The starting design was a nanobody modelled against the putative regulatory protein DDW30_02335.

Target: MKFINIGFGNMVASDRIVALANPDSAPIKRLIQDSKDDGRAIDVTCGRRTRAVIITDSEHVILSAIQTETIANRLENSDADEDEDESDDIPADGE

Starting design: DVQLQASGGGSVQAGGSLRLSCVASQNIEDLDFLGWYRQVPGSQRERVALIFQDSTKYAGSVEGRFTISRDNAKNSIYLQMNNLKPEDSAVYYCRARRRPAYWGQGTQVTVSS

In silico complex, binder last:
């Protein structure tokens, strides 16, 4: 069992992830809201913009400020911890 | 208000195959999570397989032997079970979640050695 950094010192077990989704589509926005209403949403963005939505096999929804592609690279690359970034969302606004 | 009707259970010898079906009363494209669970008397229900959009996940004990799938045109979810073992004997339930989660009635699978 491996843990993947999903920002701000938070980690998720890689074998519990079903899917990674982009938060920009209407169906995913609805999923997020439904999950919040049901108590199944876990927000680890620390107030930053949500950049990835992590879907777990317990039907929970985790909101991360790290981009979907970055999390996917970490999942594929089990030893990709050498570049631990707290958030990928900072460059989206001011860069 | 989503009703789920499961079918396809039965008795089979070890090594055999069965295909479970679950028909939903509403368009399954509108449901977020679709899955199959199983329960042996005296134990909690355990997840066997889950679909979220095009992604699937299986319990380790069934991976490589079971395949979950769906047919949106028929509002149906399937579980193809191959190389069945006696420990796969259980009541199998389909589940769908939009808000809240909905369960089908169970269908019994019995695998004799």
């Amino acid at each position: 069992m491996k843990f993947i950094n999903i920002g701000f010192g938070n980690m998720v077990a890689s074998d519990r992830i079903v899917a990674l989704a982009n938060p920009d589509s209407a169906p995913i926005k609805r999923l997020i809201q439904d999950s919040k209403d049901d108590g199944r949403a876990i927000d680890v963005t620390c107030g930053r913009r949500t950049r990835a939505v992590i879907i777990t096999d317990s039907e929970h929804v985790i909101l991360s400020a790290i981009q979907t592609e970055t999390i996917a690279n970490r999942l594929e690359n089990s030893d990709a911890d050498e570049d631990e970034d707290e958030s990928d969302d900072i460059p989206a606004d001011g860069e | 208000d989503v009703q789920l009707q499961a079918s396809g259970g039965g008795s089979v010898q070890a090594g055999g195959s069965l295909r479970l079906s679950c028909v939903a009363s509403q368009n399954i494209e509108d449901l977020d999570f679709l899955g199959w669970y199983r329960q042996v008397p005296g134990s909690q229900r355990e997840r066997v397989a889950l679909i979220f959009q095009d992604s699937t996940k299986y319990a380790g004990s069934v991976e490589g032997r079971f395949t979950i799938s769906r047919d949106n045109a028929k509002n149906s979810i399937y579980l193809q079970m191959n190389n069945l073992k006696p420990e796969d004997s259980a009541v199998y339930y389909c589940r769908a979640r939009r808000r809240p989660a909905y369960w089908g009635q169970g269908t019994q699978v019995t695998v004799s050695s």

Residues are numbered sequentially along each chain, not by an antibody scheme. Binder F33 and F52 lay against a hydrophobic patch formed by target A19, L31 and I55. On one side, binder R47, L50 and K57 surrounded target loop residue D57. On the other, the CDR3 arginines paired with target D34, D37, D38 and E59. All structures and outcomes here were computed, not measured. Each variant was compared with the baseline, the best design up to that point.

The first variant combined F33H, F52D and Q53Y. F33 had rested on target I55 and E59, F52 had covered the hydrophobic patch, and Q53 had grazed target I28. It was a much poorer predicted binder and could not be placed reliably. Burying a carboxylate is costly, so D52 was a plausible contributor.

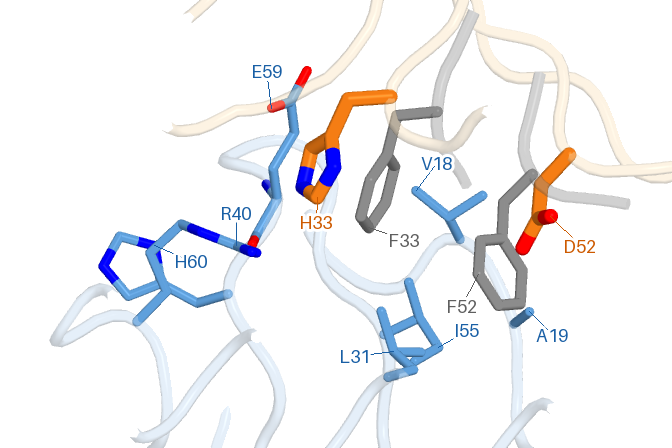
F52D and F33H overlaid on the baseline pose near target A19, L31, I55 and E59, with old side chains gray, new ones orange and target residues blue. Each close-up shows one of several predicted models, with close polar atoms joined by dashes; the text counts only contacts that most of the models share.

F52W enlarged the ring on that patch, while S55G removed a side chain touching target V18. This variant was expected to be a weaker binder. W52 also reached target I28, but G55 nearly lost V18. Either the bulkier ring or glycine's flexibility may have outweighed the added contact.

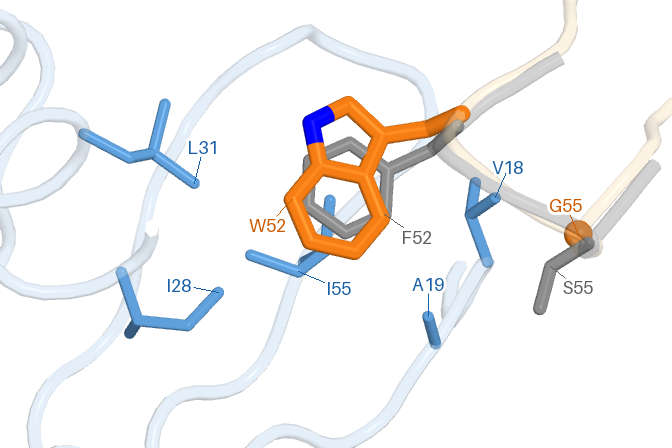
F52W and S55G beside target V18, A19, I28, L31 and I55.

F33W, L50G and S55T replaced residues contacting target I55 and E59, D57, and V18, respectively. The result was a far poorer predicted binder, with no dependable pose. Crowding at position 33 or a cavity at 50 could have been responsible.

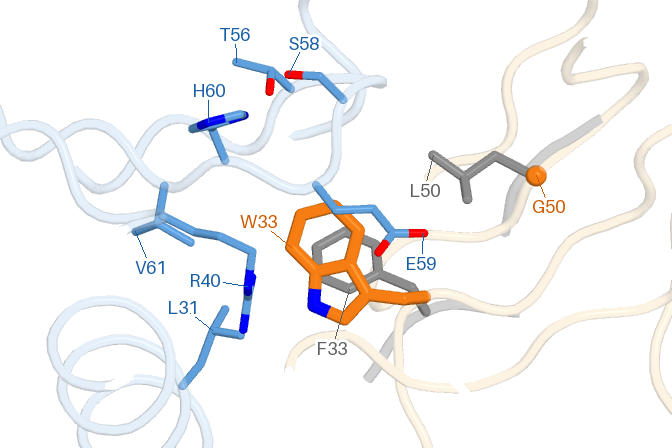
F33W and L50G overlaid on the baseline pose near target L31, T56 and E59.

D32S removed a carboxylate lying against target L31 and near the like-charged D34, and F33H altered the ring on target I55 and E59. Predicted binding was much weaker, and the binder's placement was uncertain. Histidine may have been too polar for the patch, although its effect was not isolated.

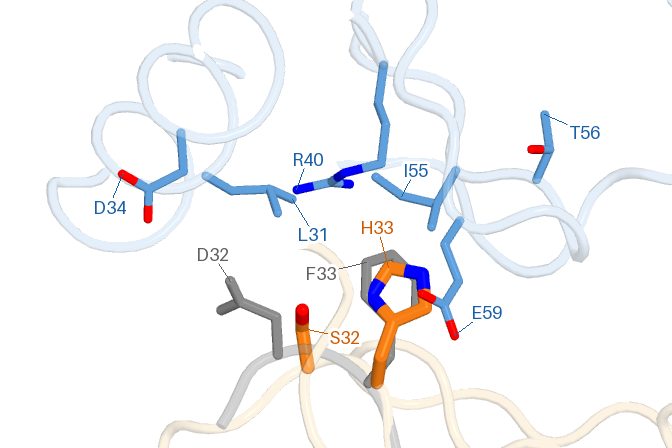
F33H and D32S overlaid on the baseline pose near target L31, D34, I55 and E59.

D32E lengthened the acid near target D34, and R97H replaced an arginine salt-bridged to target D38 and E59. Predicted binding was essentially unchanged, and neither replacement was kept. H97 hydrogen-bonded to the same acids, perhaps compensating for the bridges, while E32 still presented a negative charge to D34.

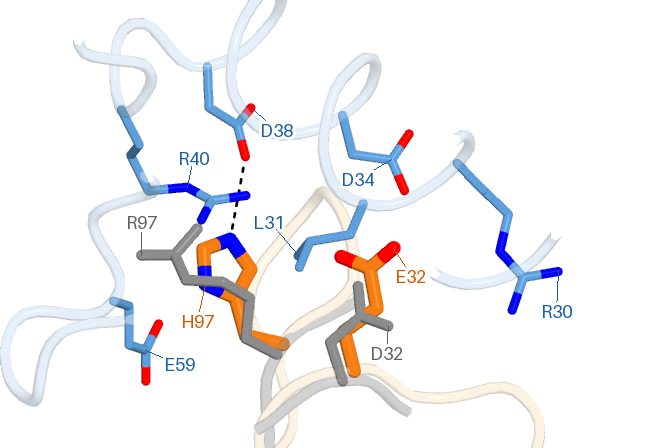
R97H and D32E beside target L31, D34, D38, R40 and E59.

D32H, Q53M and S55A changed the acid near target D34, the glutamine grazing target I28 and the serine on target V18. This was a better predicted binder and became the baseline. H32 kept the contact with target L31 and hydrogen-bonded to D34, M53 and A55 preserved the earlier contacts, and binder R98 gained a backbone hydrogen bond to target R40. Exchanging repulsion for a hydrogen bond plausibly helped, though the replacements were tested only together.

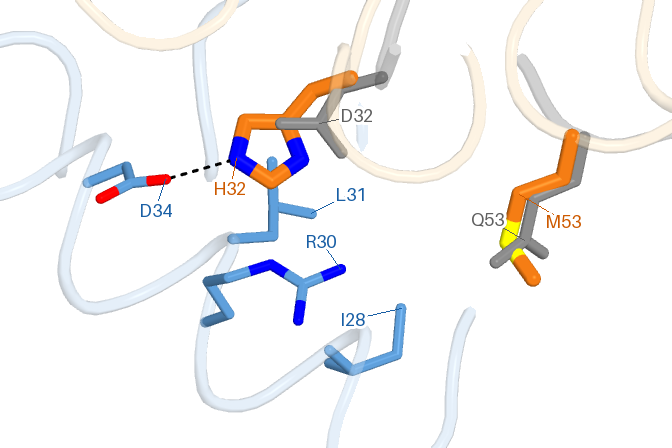
D32H and Q53M beside target I28, R30, L31 and D34.

L50K and A55I altered residues resting on target D57 and V18, respectively. The variant was expected to be a much weaker binder. K50 hydrogen-bonded to the backbone of target D57 and the new isoleucine met target A19, but binder R47 lost its salt bridge to D57. The added positive charge may have disturbed an existing pairing.

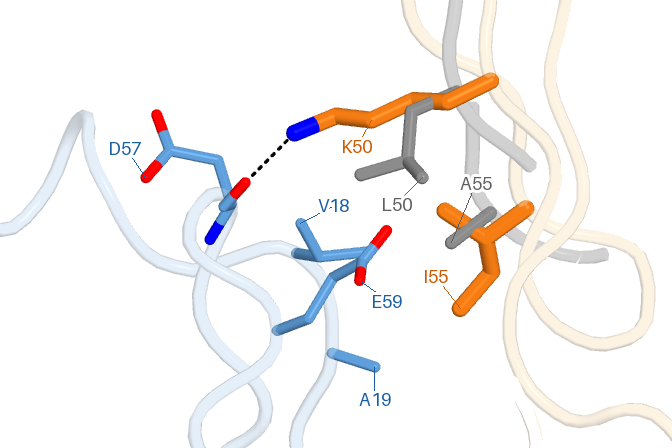
L50K and A55I beside target V18, A19, D57 and E59.

F52Y added a hydroxyl to the ring on the hydrophobic patch, and R99E reversed a charge that touched target D34 and paired with D37. A far poorer predicted binder resulted. Y52 lost target A19, E99 only brushed target D38, and binder R98 lost its bridge to D34. Both a hydroxyl on a nonpolar surface and an acid among acids were plausible penalties.

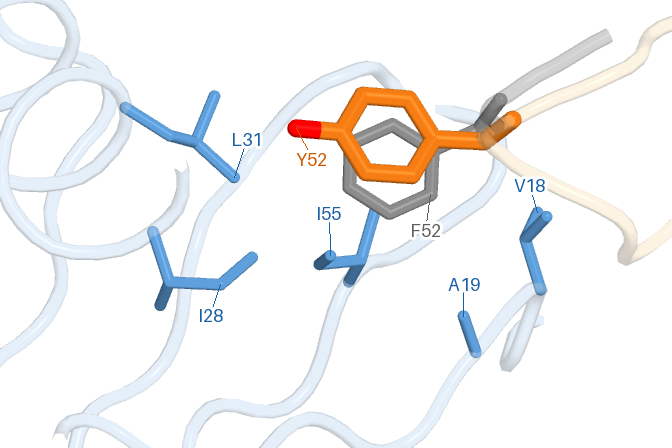
F52Y beside target V18, A19, I28, L31 and I55.

L50I reshaped the leucine on target D57, while F52N replaced the ring on target A19, L31 and I55. Binding was predicted to be much weaker. I50 retained D57 and added target V18, whereas N52 scarcely reached the patch, suggesting lost hydrophobic coverage as the larger cost.

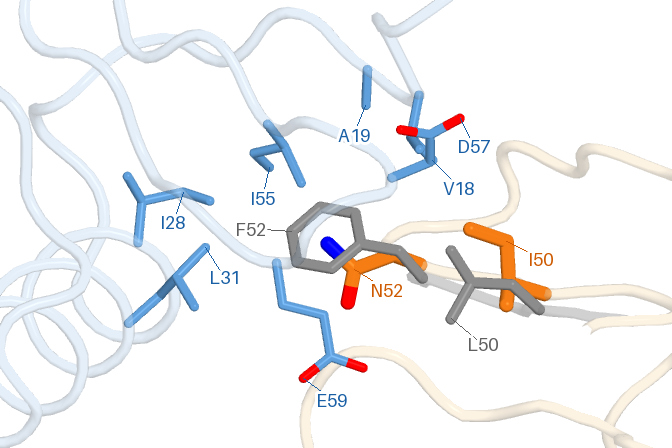
F52N and L50I beside target V18, A19, L31, I55 and D57.

L50S shortened the residue on target D57, and R98I replaced an arginine paired with target D34. This was a much poorer predicted binder. S50 made no lasting contact, I98 kept only the backbone hydrogen bond to target R40, and binder R47 lost its bridge to D57. Leucine may have helped hold that bridge in place.

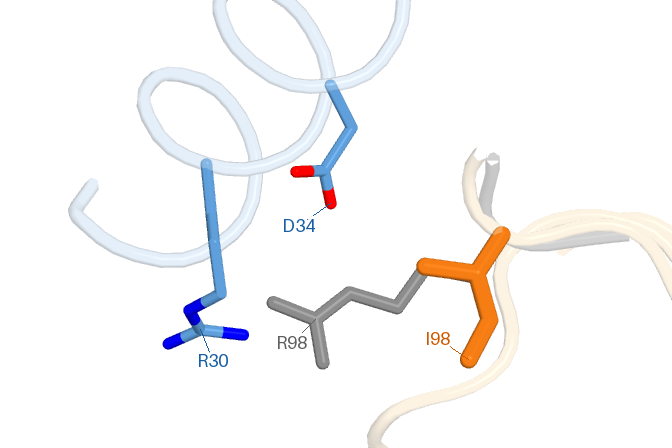
R98I beside target R30 and D34.

L50S was then paired with R98N, changing the same contacts with target D57 and D34. The variant was a poorer predicted binder than the baseline, though less severely so. The R47 bridge again disappeared, and N98 kept the backbone bond. Asparagine probably suited the charged surroundings better than isoleucine, but the contacts did not explain the difference.

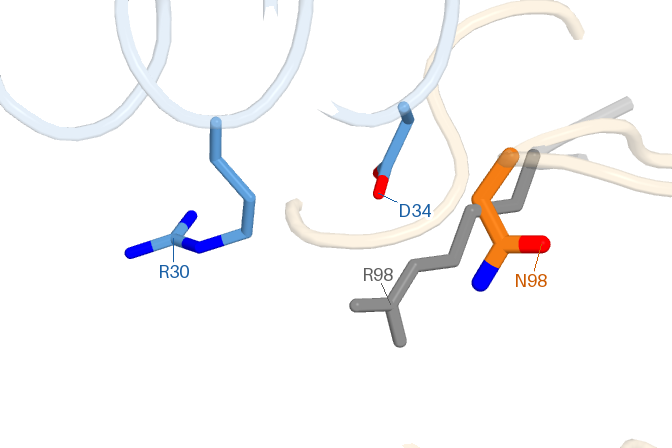
R98N beside target R30 and D34.

E29T changed a residue without persistent target contact, and L50N changed the leucine on target D57. The pair was expected to give a far weaker binder. N50 still touched D57, but binder R47 lost its hydrogen bond to that residue's backbone and binder K57 lost a salt bridge to it. A polar neighbor may have rearranged this network.

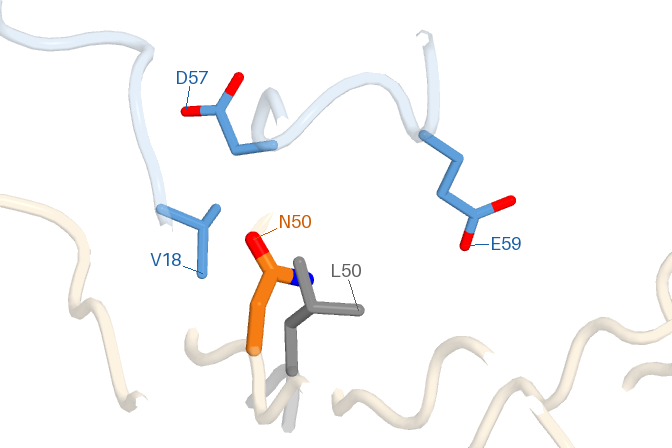
L50N beside target V18, D57 and E59.

A55F enlarged the residue on target V18, and R99A truncated the arginine contacting target D34 and D37. The variant was a better predicted binder, and both replacements were carried forward. F55 settled against target A19, while A99 only skimmed target D38 and R40. The bridge to D37 was therefore dispensable here, possibly because the new ring extended the hydrophobic contact.

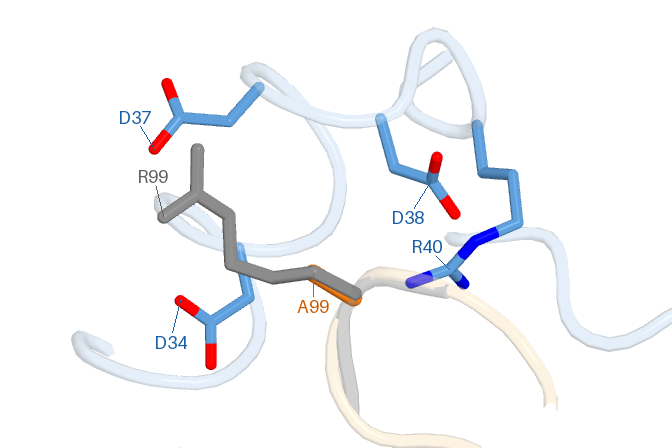
R99A beside target D34, D37, D38 and R40.

Binder L31, which had no stable target contact, and P100, which grazed target D38, were replaced in L31F and P100T. Expected to be a stronger binder, this variant became the baseline. Neither new side chain added contacts. However, binder Y37 now hydrogen-bonded to target E59, L50 also reached E59, and A99 met target D34, while R98 lost both its bridge to D34 and its proximity to the like-charged target R30. The benefit was probably indirect, through altered loop positions.

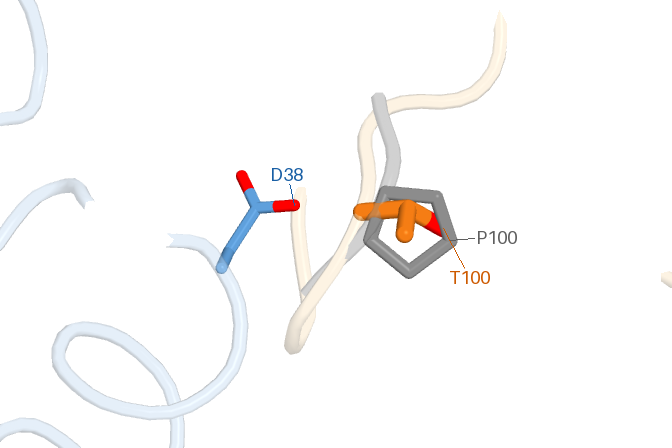
P100T beside target D38.

F33W, F52I and F55V replaced the phenylalanines that together covered target A19, L31, I55 and E59. Predicted binding was much weaker. W33 additionally reached target T56 and H60, but I52 lost target A19 and L31, and V55 touched target V18 instead of A19. Wider contact at position 33 apparently could not make up for a less covered patch.

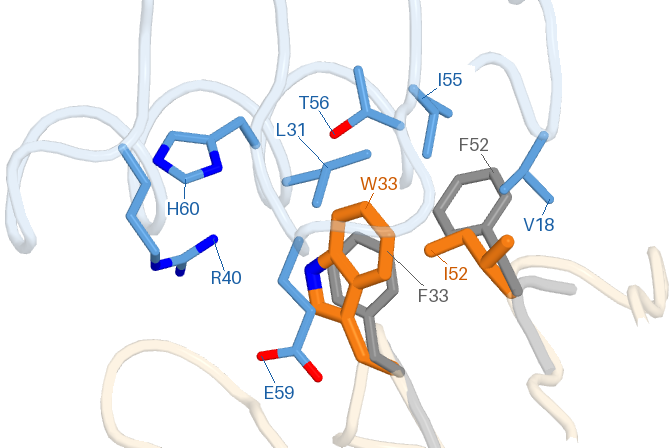
F33W and F52I beside target V18, L31, I55, T56, E59 and H60.

H32R replaced the histidine that lay against target R30 and L31 and hydrogen-bonded to D34, and T100V changed a residue grazing target D38. This was a poorer predicted binder. R32 formed a salt bridge with D34 but brought positive charge near R30, and binder F33 lost target L31. Repulsion may have offset the new bridge.

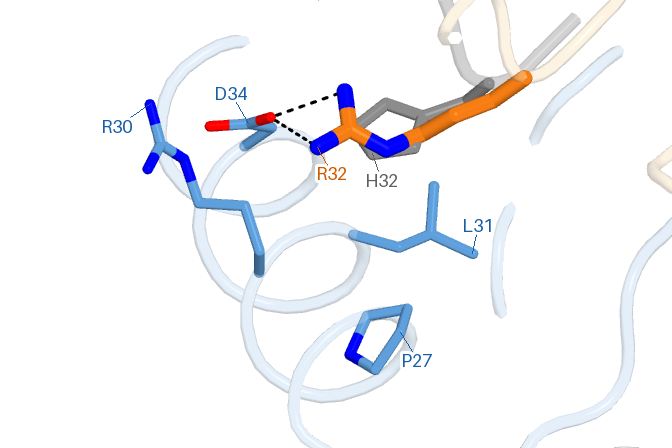
H32R beside target P27, R30, L31 and D34.

F33M removed the ring spanning target L31, I55 and E59, and R95W removed a salt bridge to E59. The variant was expected to be a much weaker binder. Both new side chains touched only E59, so lost hydrophobic contact and lost charge pairing could each have contributed.

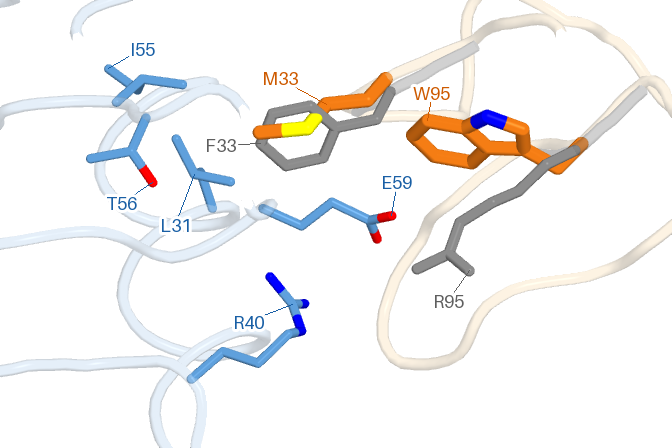
F33M and R95W beside target L31, I55 and E59.

H32Y and F33L changed the histidine bonded to target D34 and the neighboring ring on target L31, I55 and E59. They produced a far poorer predicted binder. Y32 kept the hydrogen bond but no longer lay against target R30 or D34, and L33 retained only E59. Leucine, although hydrophobic, seemed to lack the ring's reach.

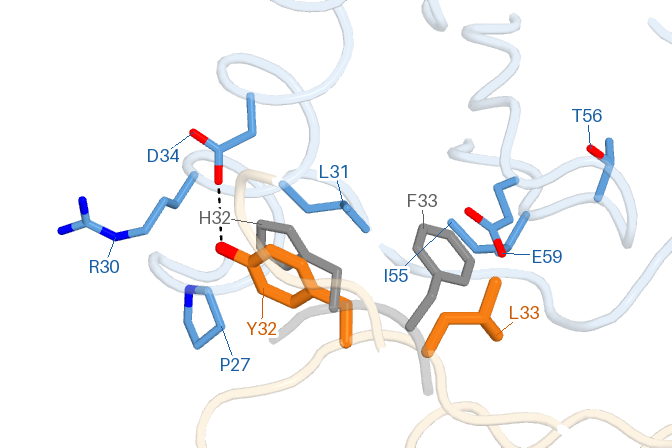
H32Y and F33L beside target R30, L31, D34, I55 and E59.

F33H and T100L replaced that same ring and the threonine grazing target D38. The result was a poorer predicted binder. L100 remained peripheral, H33 lost target L31 and I55, and binder Y37 lost its hydrogen bond to target E59. As in the earlier variants containing F33H, a polar ring appeared ill suited to the patch.

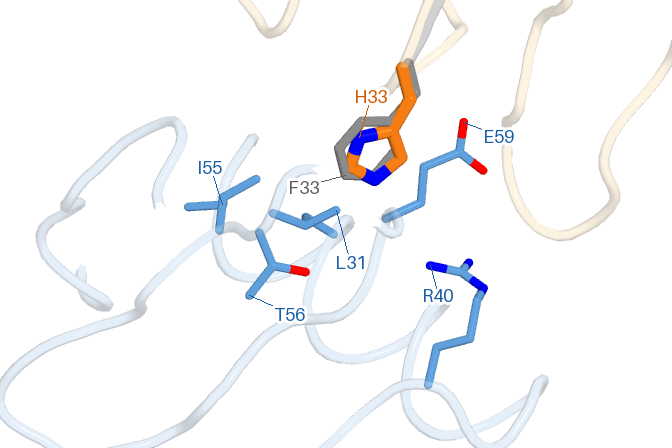
F33H beside target L31, I55 and E59.

The best design overall carried L31F, D32H, Q53M, S55F, R99A and P100T. It was a much better predicted binder than the start, with a confidently modelled interface.

Final design: DVQLQASGGGSVQAGGSLRLSCVASQNIEDFHFLGWYRQVPGSQRERVALIFMDFTKYAGSVEGRFTISRDNAKNSIYLQMNNLKPEDSAVYYCRARRATAYWGQGTQVTVSS

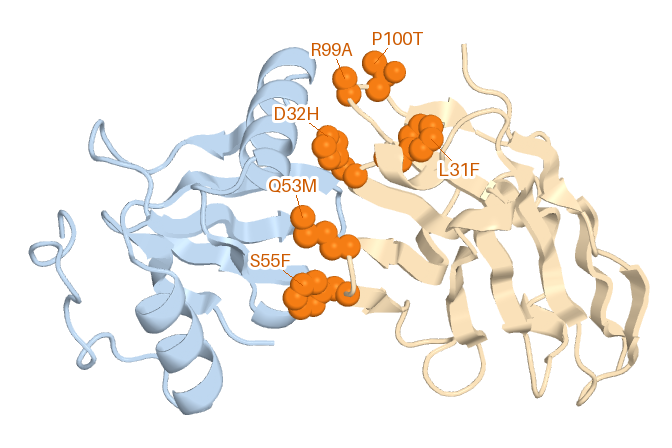
The final complex, with the target pale blue, the binder pale orange and side chains differing from the start as orange spheres.

The predictions favored phenylalanines at binder positions 33 and 52, covering target A19, L31 and I55, and accommodated another at 55. Around target D57 they favored binder L50 flanked by R47 and K57. Every variant altering 33, 50 or 52 fared worse, although each also contained another replacement. At position 32, histidine suited a site where a hydrogen-bond donor could engage target D34 without strongly repelling target R30. Binder Y37, R95 and R97 supplied hydrogen bonds or positive charge to target E59, with R97 also reaching D38, whereas salt bridges from positions 98 and 99 were dispensable. The predictions argued against shrinking, enlarging or polarizing the central rings, disturbing the network around target D57, and adding negative charge opposite the target's acidic helix.